# Designing a nanobody against a DUF6966 domain-containing protein

Target, a DUF6966 domain-containing protein from Enterobacterales: MAAAMINEVKRVLKEVINLLLDNGELPWARYFDKCLRQLDDDYHEGIYNIRTAYGGMGSFNDLVLHSNGHALIKENQRLEQLRKELYKVTS

Starting nanobody, numbered sequentially along the chain: EVQLVESGGGLVQPGGSLRLSCAASGFTFSNYHMSWVRQAPGKGLEWIGTISFDGDTKYNPSLKSLVTISRDNSKNTLYLQMNSLRAEDTATYYCAAGRYFGLGSPLEELQYWGQGTTVTVSS

Computed backbone of the complex, before any changes:
């Protein structure tokens, strides 16, 4: 039960990290990579830090992926899907 | 084409030290977590440790005092420093790369593998 929940959080978080790395958002990729590592060490702290990215941090909810000054339509649609899914699985 | 090439293996006496290198090409090295894994003759794979793309390290607890992993992203090179070597450290040592850093299945997260370099610890 608990292992299945942590595995689902990890799956979604890995997809977030991969999208961020592929699109040059290294600071957010590093942040979530640390959260991914925390899920094995202290699940509640890992979840807390993931959820902290959504509130008064002012940037993950507002993050727009771009390349050469242009917003990336497909990638931002995927990011929005993943933001919602990550919020749901960490509830 | 992705390549990981280990070097620095050889024969070393018990109590000695050895530094292994892994030269990487064909991918964006700085976006990957890098790991060392070893396989003693007739044994399974043993994870040694992983260094994240931003430099944080995690080690197999049974090996933590004996090894140090470092990386130089400007040279696309991963390093393993081993000290106080013993006969049971005789193994083929592999360099590996993955996009994700997790403790649950560190070997299953590894996407690219080198061919290995052999370390023999013997009198």
């Amino acid at each position: 039960m608990a292992a299945a929940m942590i595995n689902e959080v990890k799956r979604v978080l890995k997809e977030v990290i991969n999208l961020l790395l592929d699109n040059g958002e290294l600071p957010w990729a590093r942040y979530f990579d640390k959260c991914l590592r925390q899920l094995d060490d202290d699940y509640h702290e890992g979840i807390y830090n993931i959820r902290t990215a959504y509130g008064g941090m002012g940037s993950f909810n507002d993050l727009v992926l771009h390349s050469n000054g242009h917003a990336l339509i497909k990638e931002n649609q995927r990011l929005e899907q993943l933001r919602k899914e990550l919020y749901k699985v960490t509830s | 084409e992705v390549q990981l090439v280990e070097s620095g293996g050889g024969l070393v006496q018990p109590g000695g030290s050895l530094r292994l290198s892994c030269a990487a090409s064909g991918f964006t090295f700085s976006n990957y977590h890098m790991s060392w894994v070893r396989q003693a003759p007739g044994k399974g794979l043993e994870w040694i440790g992983t260094i994240s793309f931003d430099g944080d390290t995690k080690y197999n607890p049974s090996l933590k005092s004996l090894v140090t992993i470092s990386r130089d992203n400007s040279k696309n090179t991963l390093y393993l420093q081993m000290n106080s070597l013993r006969a049971e450290d005789t193994a083929t040592y592999y360099c590996a790369a993955g996009r994700y850093f997790g403790l649950g299945s560190p070997l299953e997260e590894l996407q690219y593998w080198g061919q290995g370099t052999t370390v023999t610890v013997s009198s």

Every structure and binding outcome here comes from computed predictions, not measurements.

## CDR3 and CDR1 at the target surface

Problem: Imagine a binder that differs from the starting design only by L103S in CDR3. How would its affinity compare?

Solution: Predicted affinity is comparable, so the starting sequence remains the working design. Leucine rests against target D40, while the smaller serine only grazes target K10 and D40. A greasy contact with an acidic residue seems to be worth little.

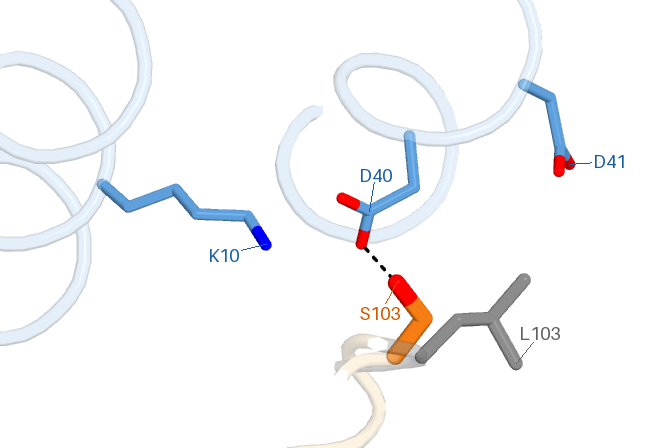
L103S beside target K10, D40 and D41, with the old side chain gray, the new one orange and target residues blue. Throughout, dashed lines are the polar contacts of just the one model drawn; the discussion ignores those that don't recur across predictions.

Problem: What happens to binding in the G104R variant?

Solution: It is predicted to go up, and G104R joins the working design. This CDR3 glycine hydrogen-bonds to target D40 through its backbone, whereas arginine lies against that aspartate. The added surface and a positive charge near an acid may both help.

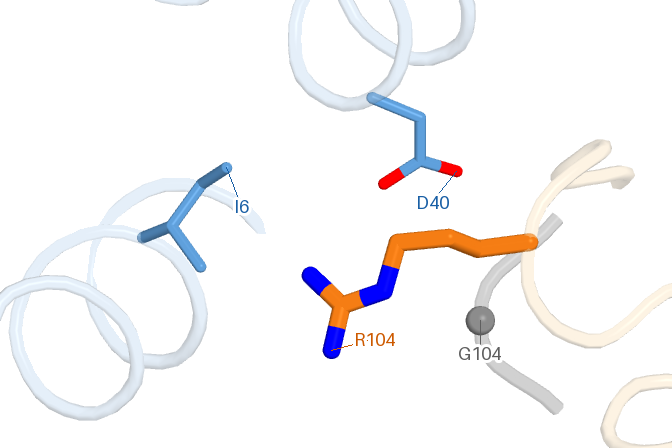
G104R with target I6 and D40.

Problem: How is the favorability of binding affected by Y100D in CDR3?

Solution: It drops sharply in the prediction, so tyrosine stays. Y100 touches target K14, N18 and L36 and hydrogen-bonds to N18. The aspartate variant cannot be placed reliably on the target, but a short, charged side chain is probably a poor substitute for a broad ring.

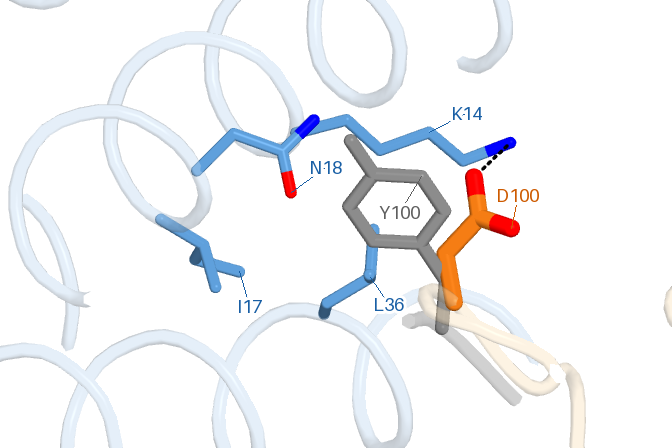
Y100D with target K14, I17, N18 and L36.

Problem: What would you expect N31L and E109G together to do to binding strength, if anything?

Solution: Probably nothing, according to the prediction, and neither is kept. In CDR1, N31 leans on target L21, while leucine only brushes target L21 and L26. In CDR3, glycine gives up the salt bridge from E109 to target K14. Binder Y100 also loses target L36, but binder L103 and R104 gain backbone hydrogen bonds to target D40, which may offset the losses.

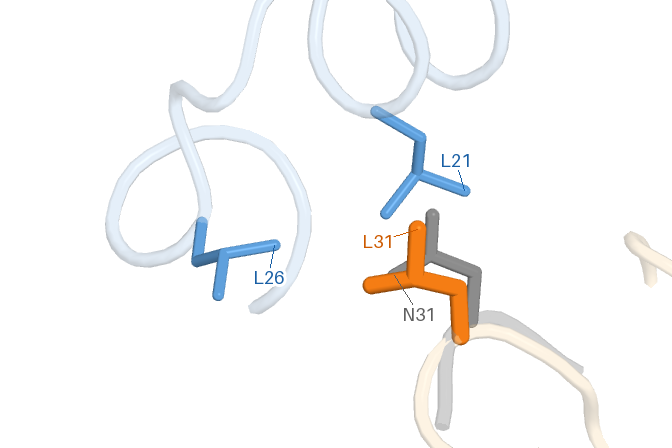
N31L with target L21 and L26.

Problem: What happens to affinity when G102N is introduced into CDR3?

Solution: Computed affinity holds steady, and glycine stays. G102 hardly reaches target D40, and asparagine only skims target K10 and D40. Binder R104 gains a hydrogen bond to the backbone of target D40, without evident benefit.

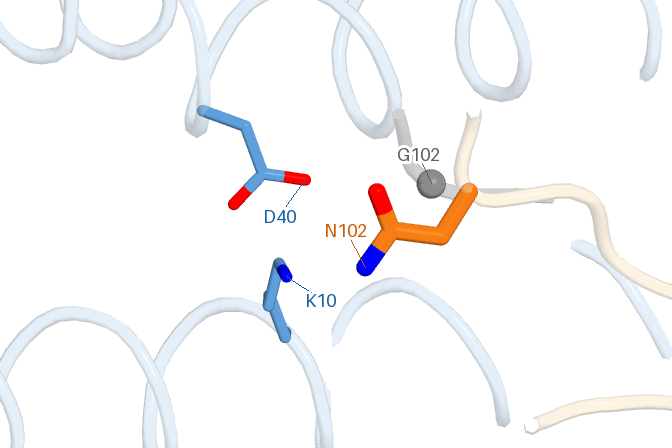
G102N with target K10 and D40.

Problem: A quick check on R99L in CDR3: gain, loss or wash?

Solution: A large predicted loss, so arginine stays. R99 hydrogen-bonds to target N18, lies against target L21 and forms a salt bridge with target D22. The leucine variant yields no dependable bound structure. Leucine could in principle supply the nonpolar contact, but neither polar interaction, which likely accounts for the cost.

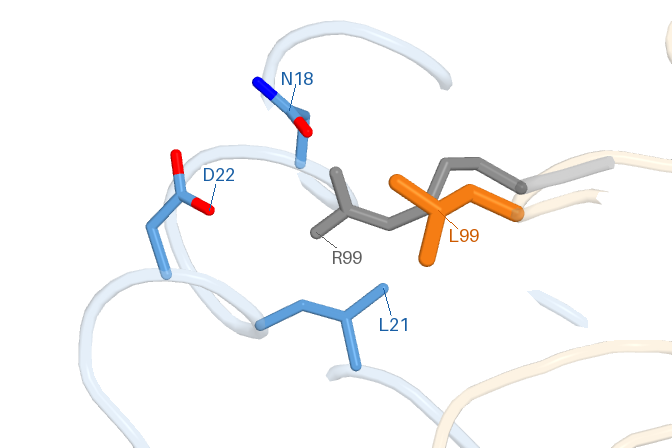
R99L with target N18, L21 and D22.

## CDR2 and CDR3 around target R37 and D40

Problem: Suppose the working design changes only by S52F in CDR2. How would its affinity compare?

Solution: Predicted affinity is higher, and S52F is carried forward. Serine has no lasting contact with the target, while phenylalanine settles against target R37, a sensible pairing because aromatic rings suit arginine's flat, charged end. Binder D54 also gains a salt bridge to target R37, and binder L103 a backbone hydrogen bond to target D40.

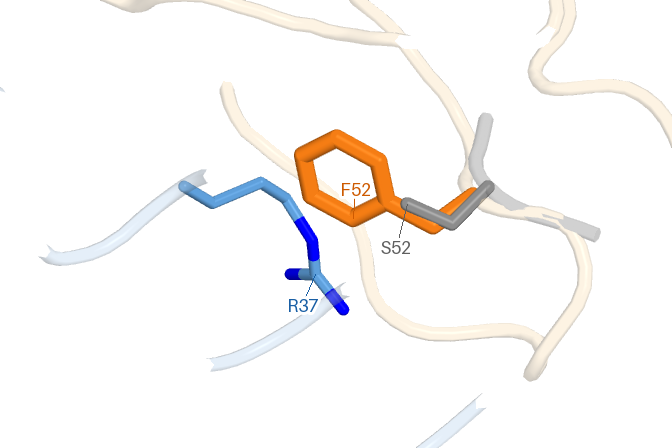
S52F with target R37.

Problem: What happens to binding in the CDR3 variant carrying both G102S and L103S?

Solution: It is expected to go up, and both mutations enter the working design. Position 102 stays peripheral, with glycine grazing target D40 and serine grazing target K10 and D40. S103 keeps leucine's backbone hydrogen bond to target D40 and adds one through its hydroxyl. That bond may help, but L103S alone was neutral in the starting design, so the credit belongs to the pair in this setting.

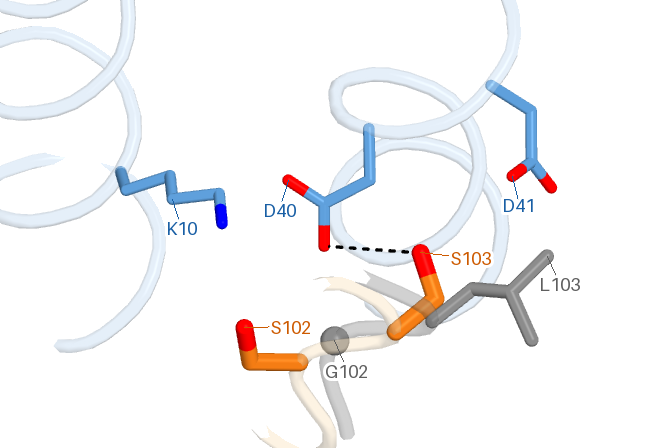
G102S and L103S with target K10, D40 and D41.

Problem: How does S102T affect the favorability of binding?

Solution: It is essentially unaffected in the prediction, and serine stays. S102 makes only glancing contact with target K10 and D40, whereas threonine, with its extra methyl group, sits against target K10 and L36. Binder R104 adds a backbone hydrogen bond to target D40. The fuller contacts bring no clear advantage.

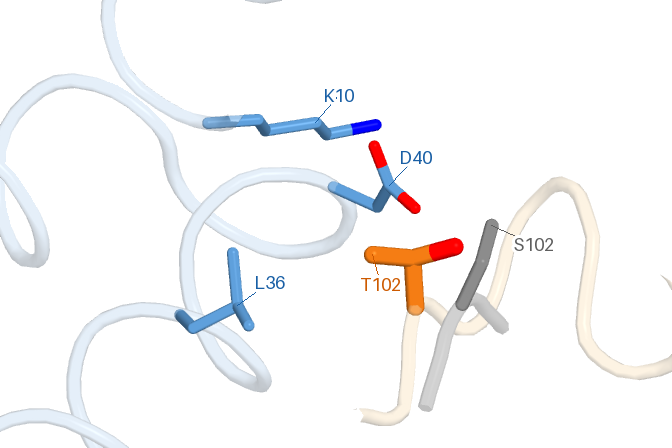
S102T with target K10, L36 and D40.

Problem: What would you expect F52H and F53Y, both in CDR2, to do to binding strength?

Solution: They are predicted to weaken it, and both are dropped. Histidine still meets target R37. F53 covers target L21, A29, R30 and D33, but tyrosine keeps only R30 and D33. Binder D56 gains a salt bridge to target R37. Losing the nonpolar contacts is a plausible cause, though neither mutation is tested alone.

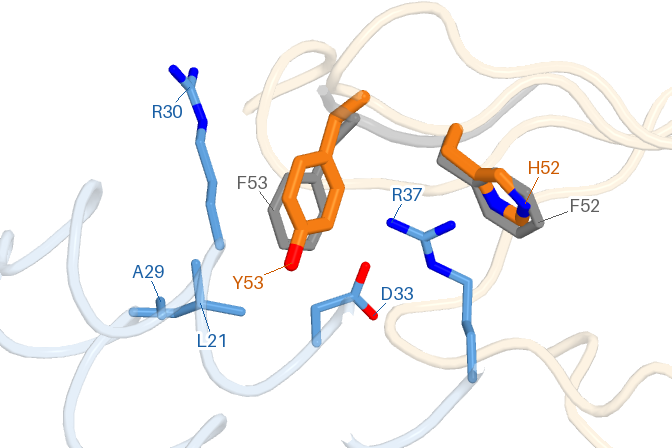
F52H and F53Y with target L21, A29, R30, D33 and R37.

Problem: What happens to affinity when F52W and R99N are introduced together?

Solution: Modelled affinity falls steeply, and neither is kept. Beforehand, binder F52 touches target R37 and binder R99 engages target N18, L21 and D22. Afterward, the complex is too uncertain to assign contacts. Asparagine lacks arginine's reach and charge, but this trial cannot divide the blame between the mutations.

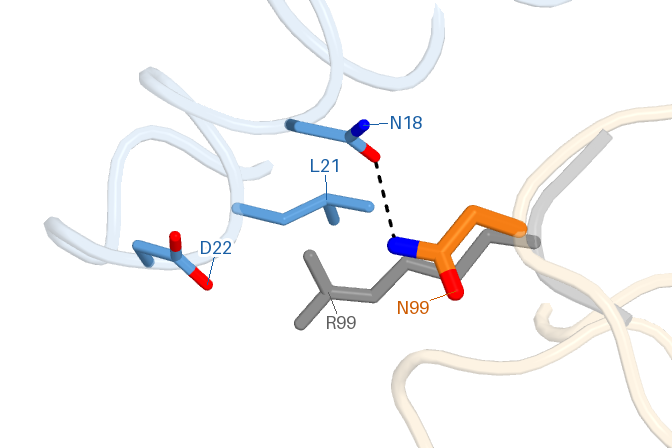
R99N with target N18, L21 and D22.

Problem: And F52W by itself: gain, loss or wash?

Solution: A large predicted loss even with binder R99 intact, so phenylalanine stays. Tryptophan keeps the contact with target R37 and adds a hydrogen bond to target D33, but binder D54 loses its salt bridge to target R37. The larger ring may disturb an arrangement that phenylalanine fits.

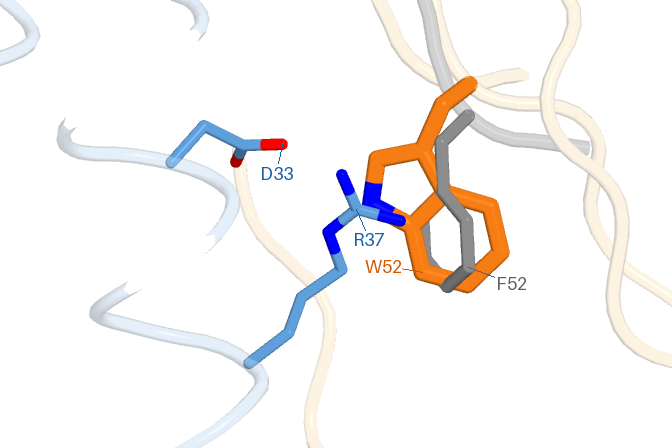
F52W with target D33 and R37.

## The three loops along the target helices

Problem: Imagine the working design with only H33K changed, in CDR1. How would its affinity compare?

Solution: Predicted affinity is far lower, and histidine is retained. Its hydrogen bond to target D33 becomes a salt bridge with lysine, and binder D56 gains a salt bridge to target R37. However, binder Y100 loses its packing against target L36, as does binder R104 against target D40. Accommodating the longer side chain may unsettle the wider interface.

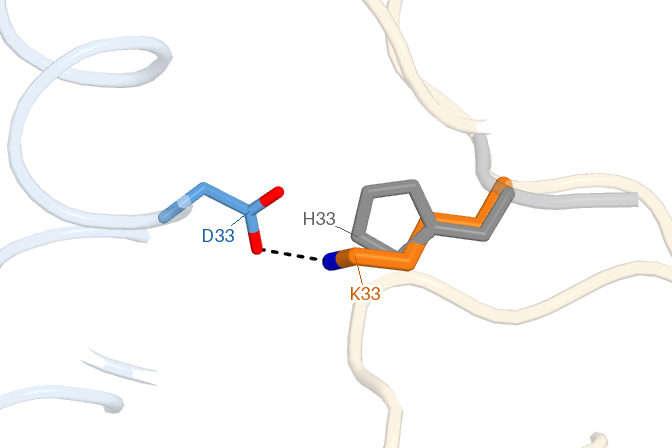
Binder mutation H33K with target D33.

Problem: What happens to binding in the Y100F variant?

Solution: It is predicted to go up, and Y100F joins the working design. Here tyrosine hydrogen-bonds to the backbone of target K14 and touches target K14, I17 and L36. Phenylalanine forfeits the bond, keeps the packing and also meets target N18. The ring appears to be what matters, and it may seat better on this partly nonpolar patch without a hydroxyl.

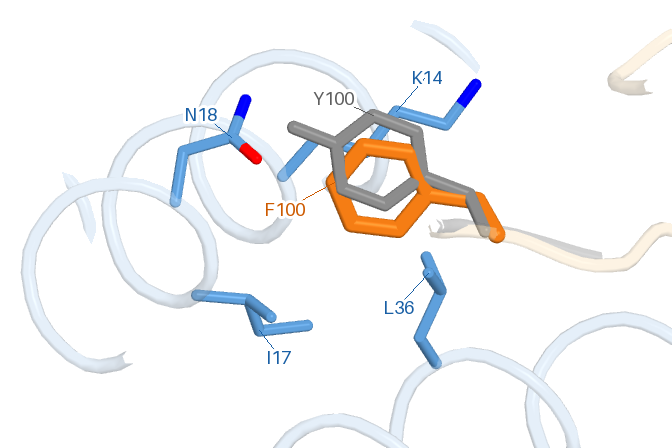
Y100F with target K14, I17, N18 and L36.

Problem: How is the favorability of binding affected by D54S in CDR2?

Solution: It is computed to be about the same, so aspartate stays. Serine preserves the contact with target R30 but loses the salt bridges to target K34 and R37. Meanwhile, binder F53 reaches target L26, and binder R104 no longer sits near the like charge of target K10. These shifts may compensate, or the bridges may contribute little.

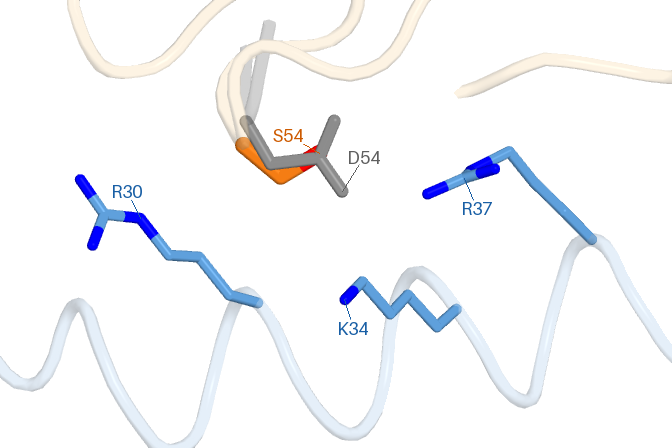
D54S with target R30, K34 and R37.

Problem: What would you expect H33R to do to binding strength, if anything?

Solution: It is predicted to weaken it greatly, and histidine stays. Like lysine, arginine trades the hydrogen bond to target D33 for a salt bridge. Binder D54 loses its bridge to target R37, binder R99 its contact with target L21, and binder S103 a hydrogen bond to target D41. Both results suggest that fit matters more here than complementary charge.

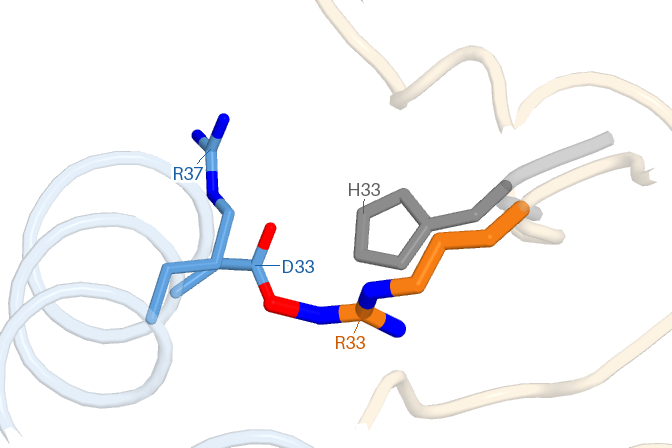
Binder mutation H33R with target D33 and R37.

Problem: What happens to affinity when F100Y and R104G are introduced together?

Solution: Predicted affinity falls sharply, so F100 and R104 remain. Tyrosine still touches target K14 and L36 and hydrogen-bonds to target N18, but lacks phenylalanine's packing against I17 and N18. Glycine scarcely reaches target D40, where arginine both packs and forms a salt bridge, though it avoids the like charge of target K10. Each mutation undoes an earlier gain, so both probably contribute.

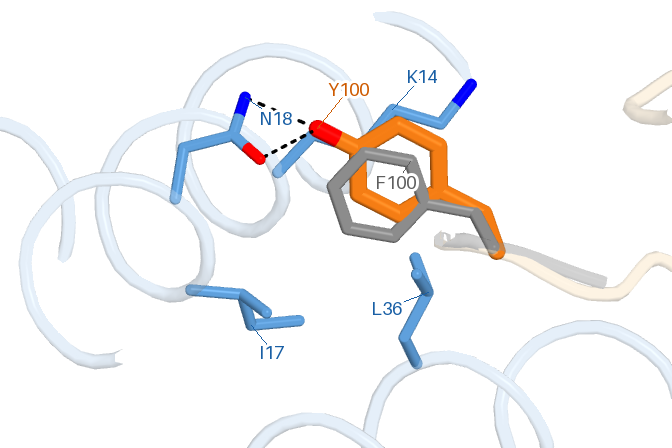
F100Y with target K14, I17, N18 and L36.

Problem: A quick check on S105G in CDR3: gain, loss or wash?

Solution: A predicted wash, and serine stays. Neither residue makes sustained contact with the target, which probably explains why removing the side chain matters so little.

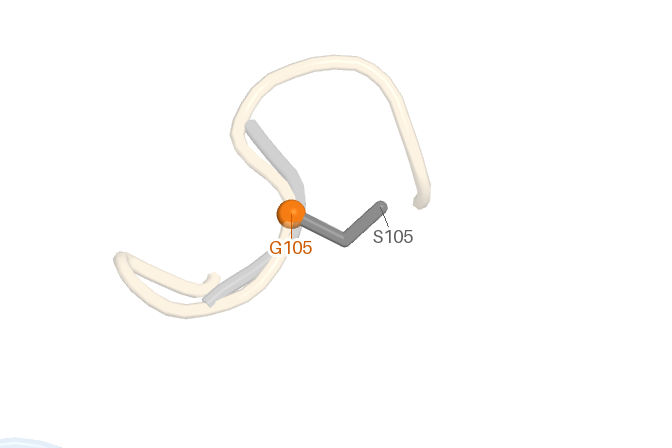
S105G, with no target residue near enough to be drawn.

## The interface as a whole

The best design carries S52F, Y100F, G102S, L103S and G104R. It is predicted to bind far better than the starting nanobody, and its interface is modelled with confidence.

Final sequence: EVQLVESGGGLVQPGGSLRLSCAASGFTFSNYHMSWVRQAPGKGLEWIGTIFFDGDTKYNPSLKSLVTISRDNSKNTLYLQMNSLRAEDTATYYCAAGRFFSSRSPLEELQYWGQGTTVTVSS

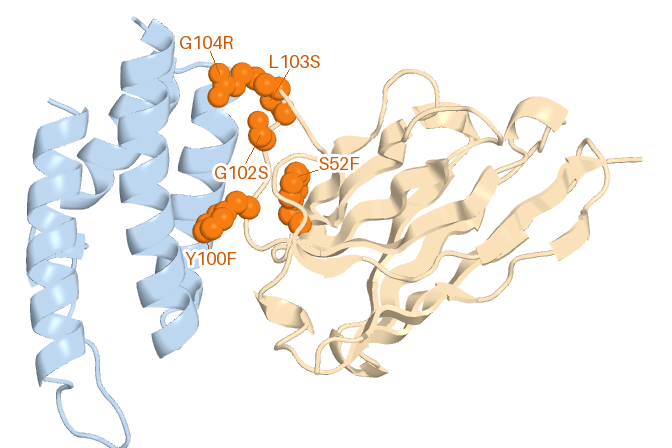
The final complex, with the target pale blue, the binder pale orange and side chains that differ from the start as orange spheres.

The predictions favor phenylalanine at binder position 52, against target R37, and at position 100, against target K14, I17, N18 and L36. They also support keeping binder F53 over target L21, A29, R30 and D33, although it is changed only as part of a pair.

Among polar residues, they favor binder R99 spanning target N18, L21 and D22, and binder H33 hydrogen-bonding to target D33. At the target's acidic D40 and D41, they favor binder serines at 102 and 103 together, both hydrogen-bonded in the final model, and binder R104 forming a salt bridge with D40. Binder positions 31, 54, 105 and 109 tolerate the mutations tried.

The binder changes they most disfavor are lysine or arginine at 33, tryptophan at 52, removing the arginine at 99 and aspartate at 100. On this charged surface, a well-fitting side chain appears to count for more than a new salt bridge or hydrogen bond that costs contacts elsewhere.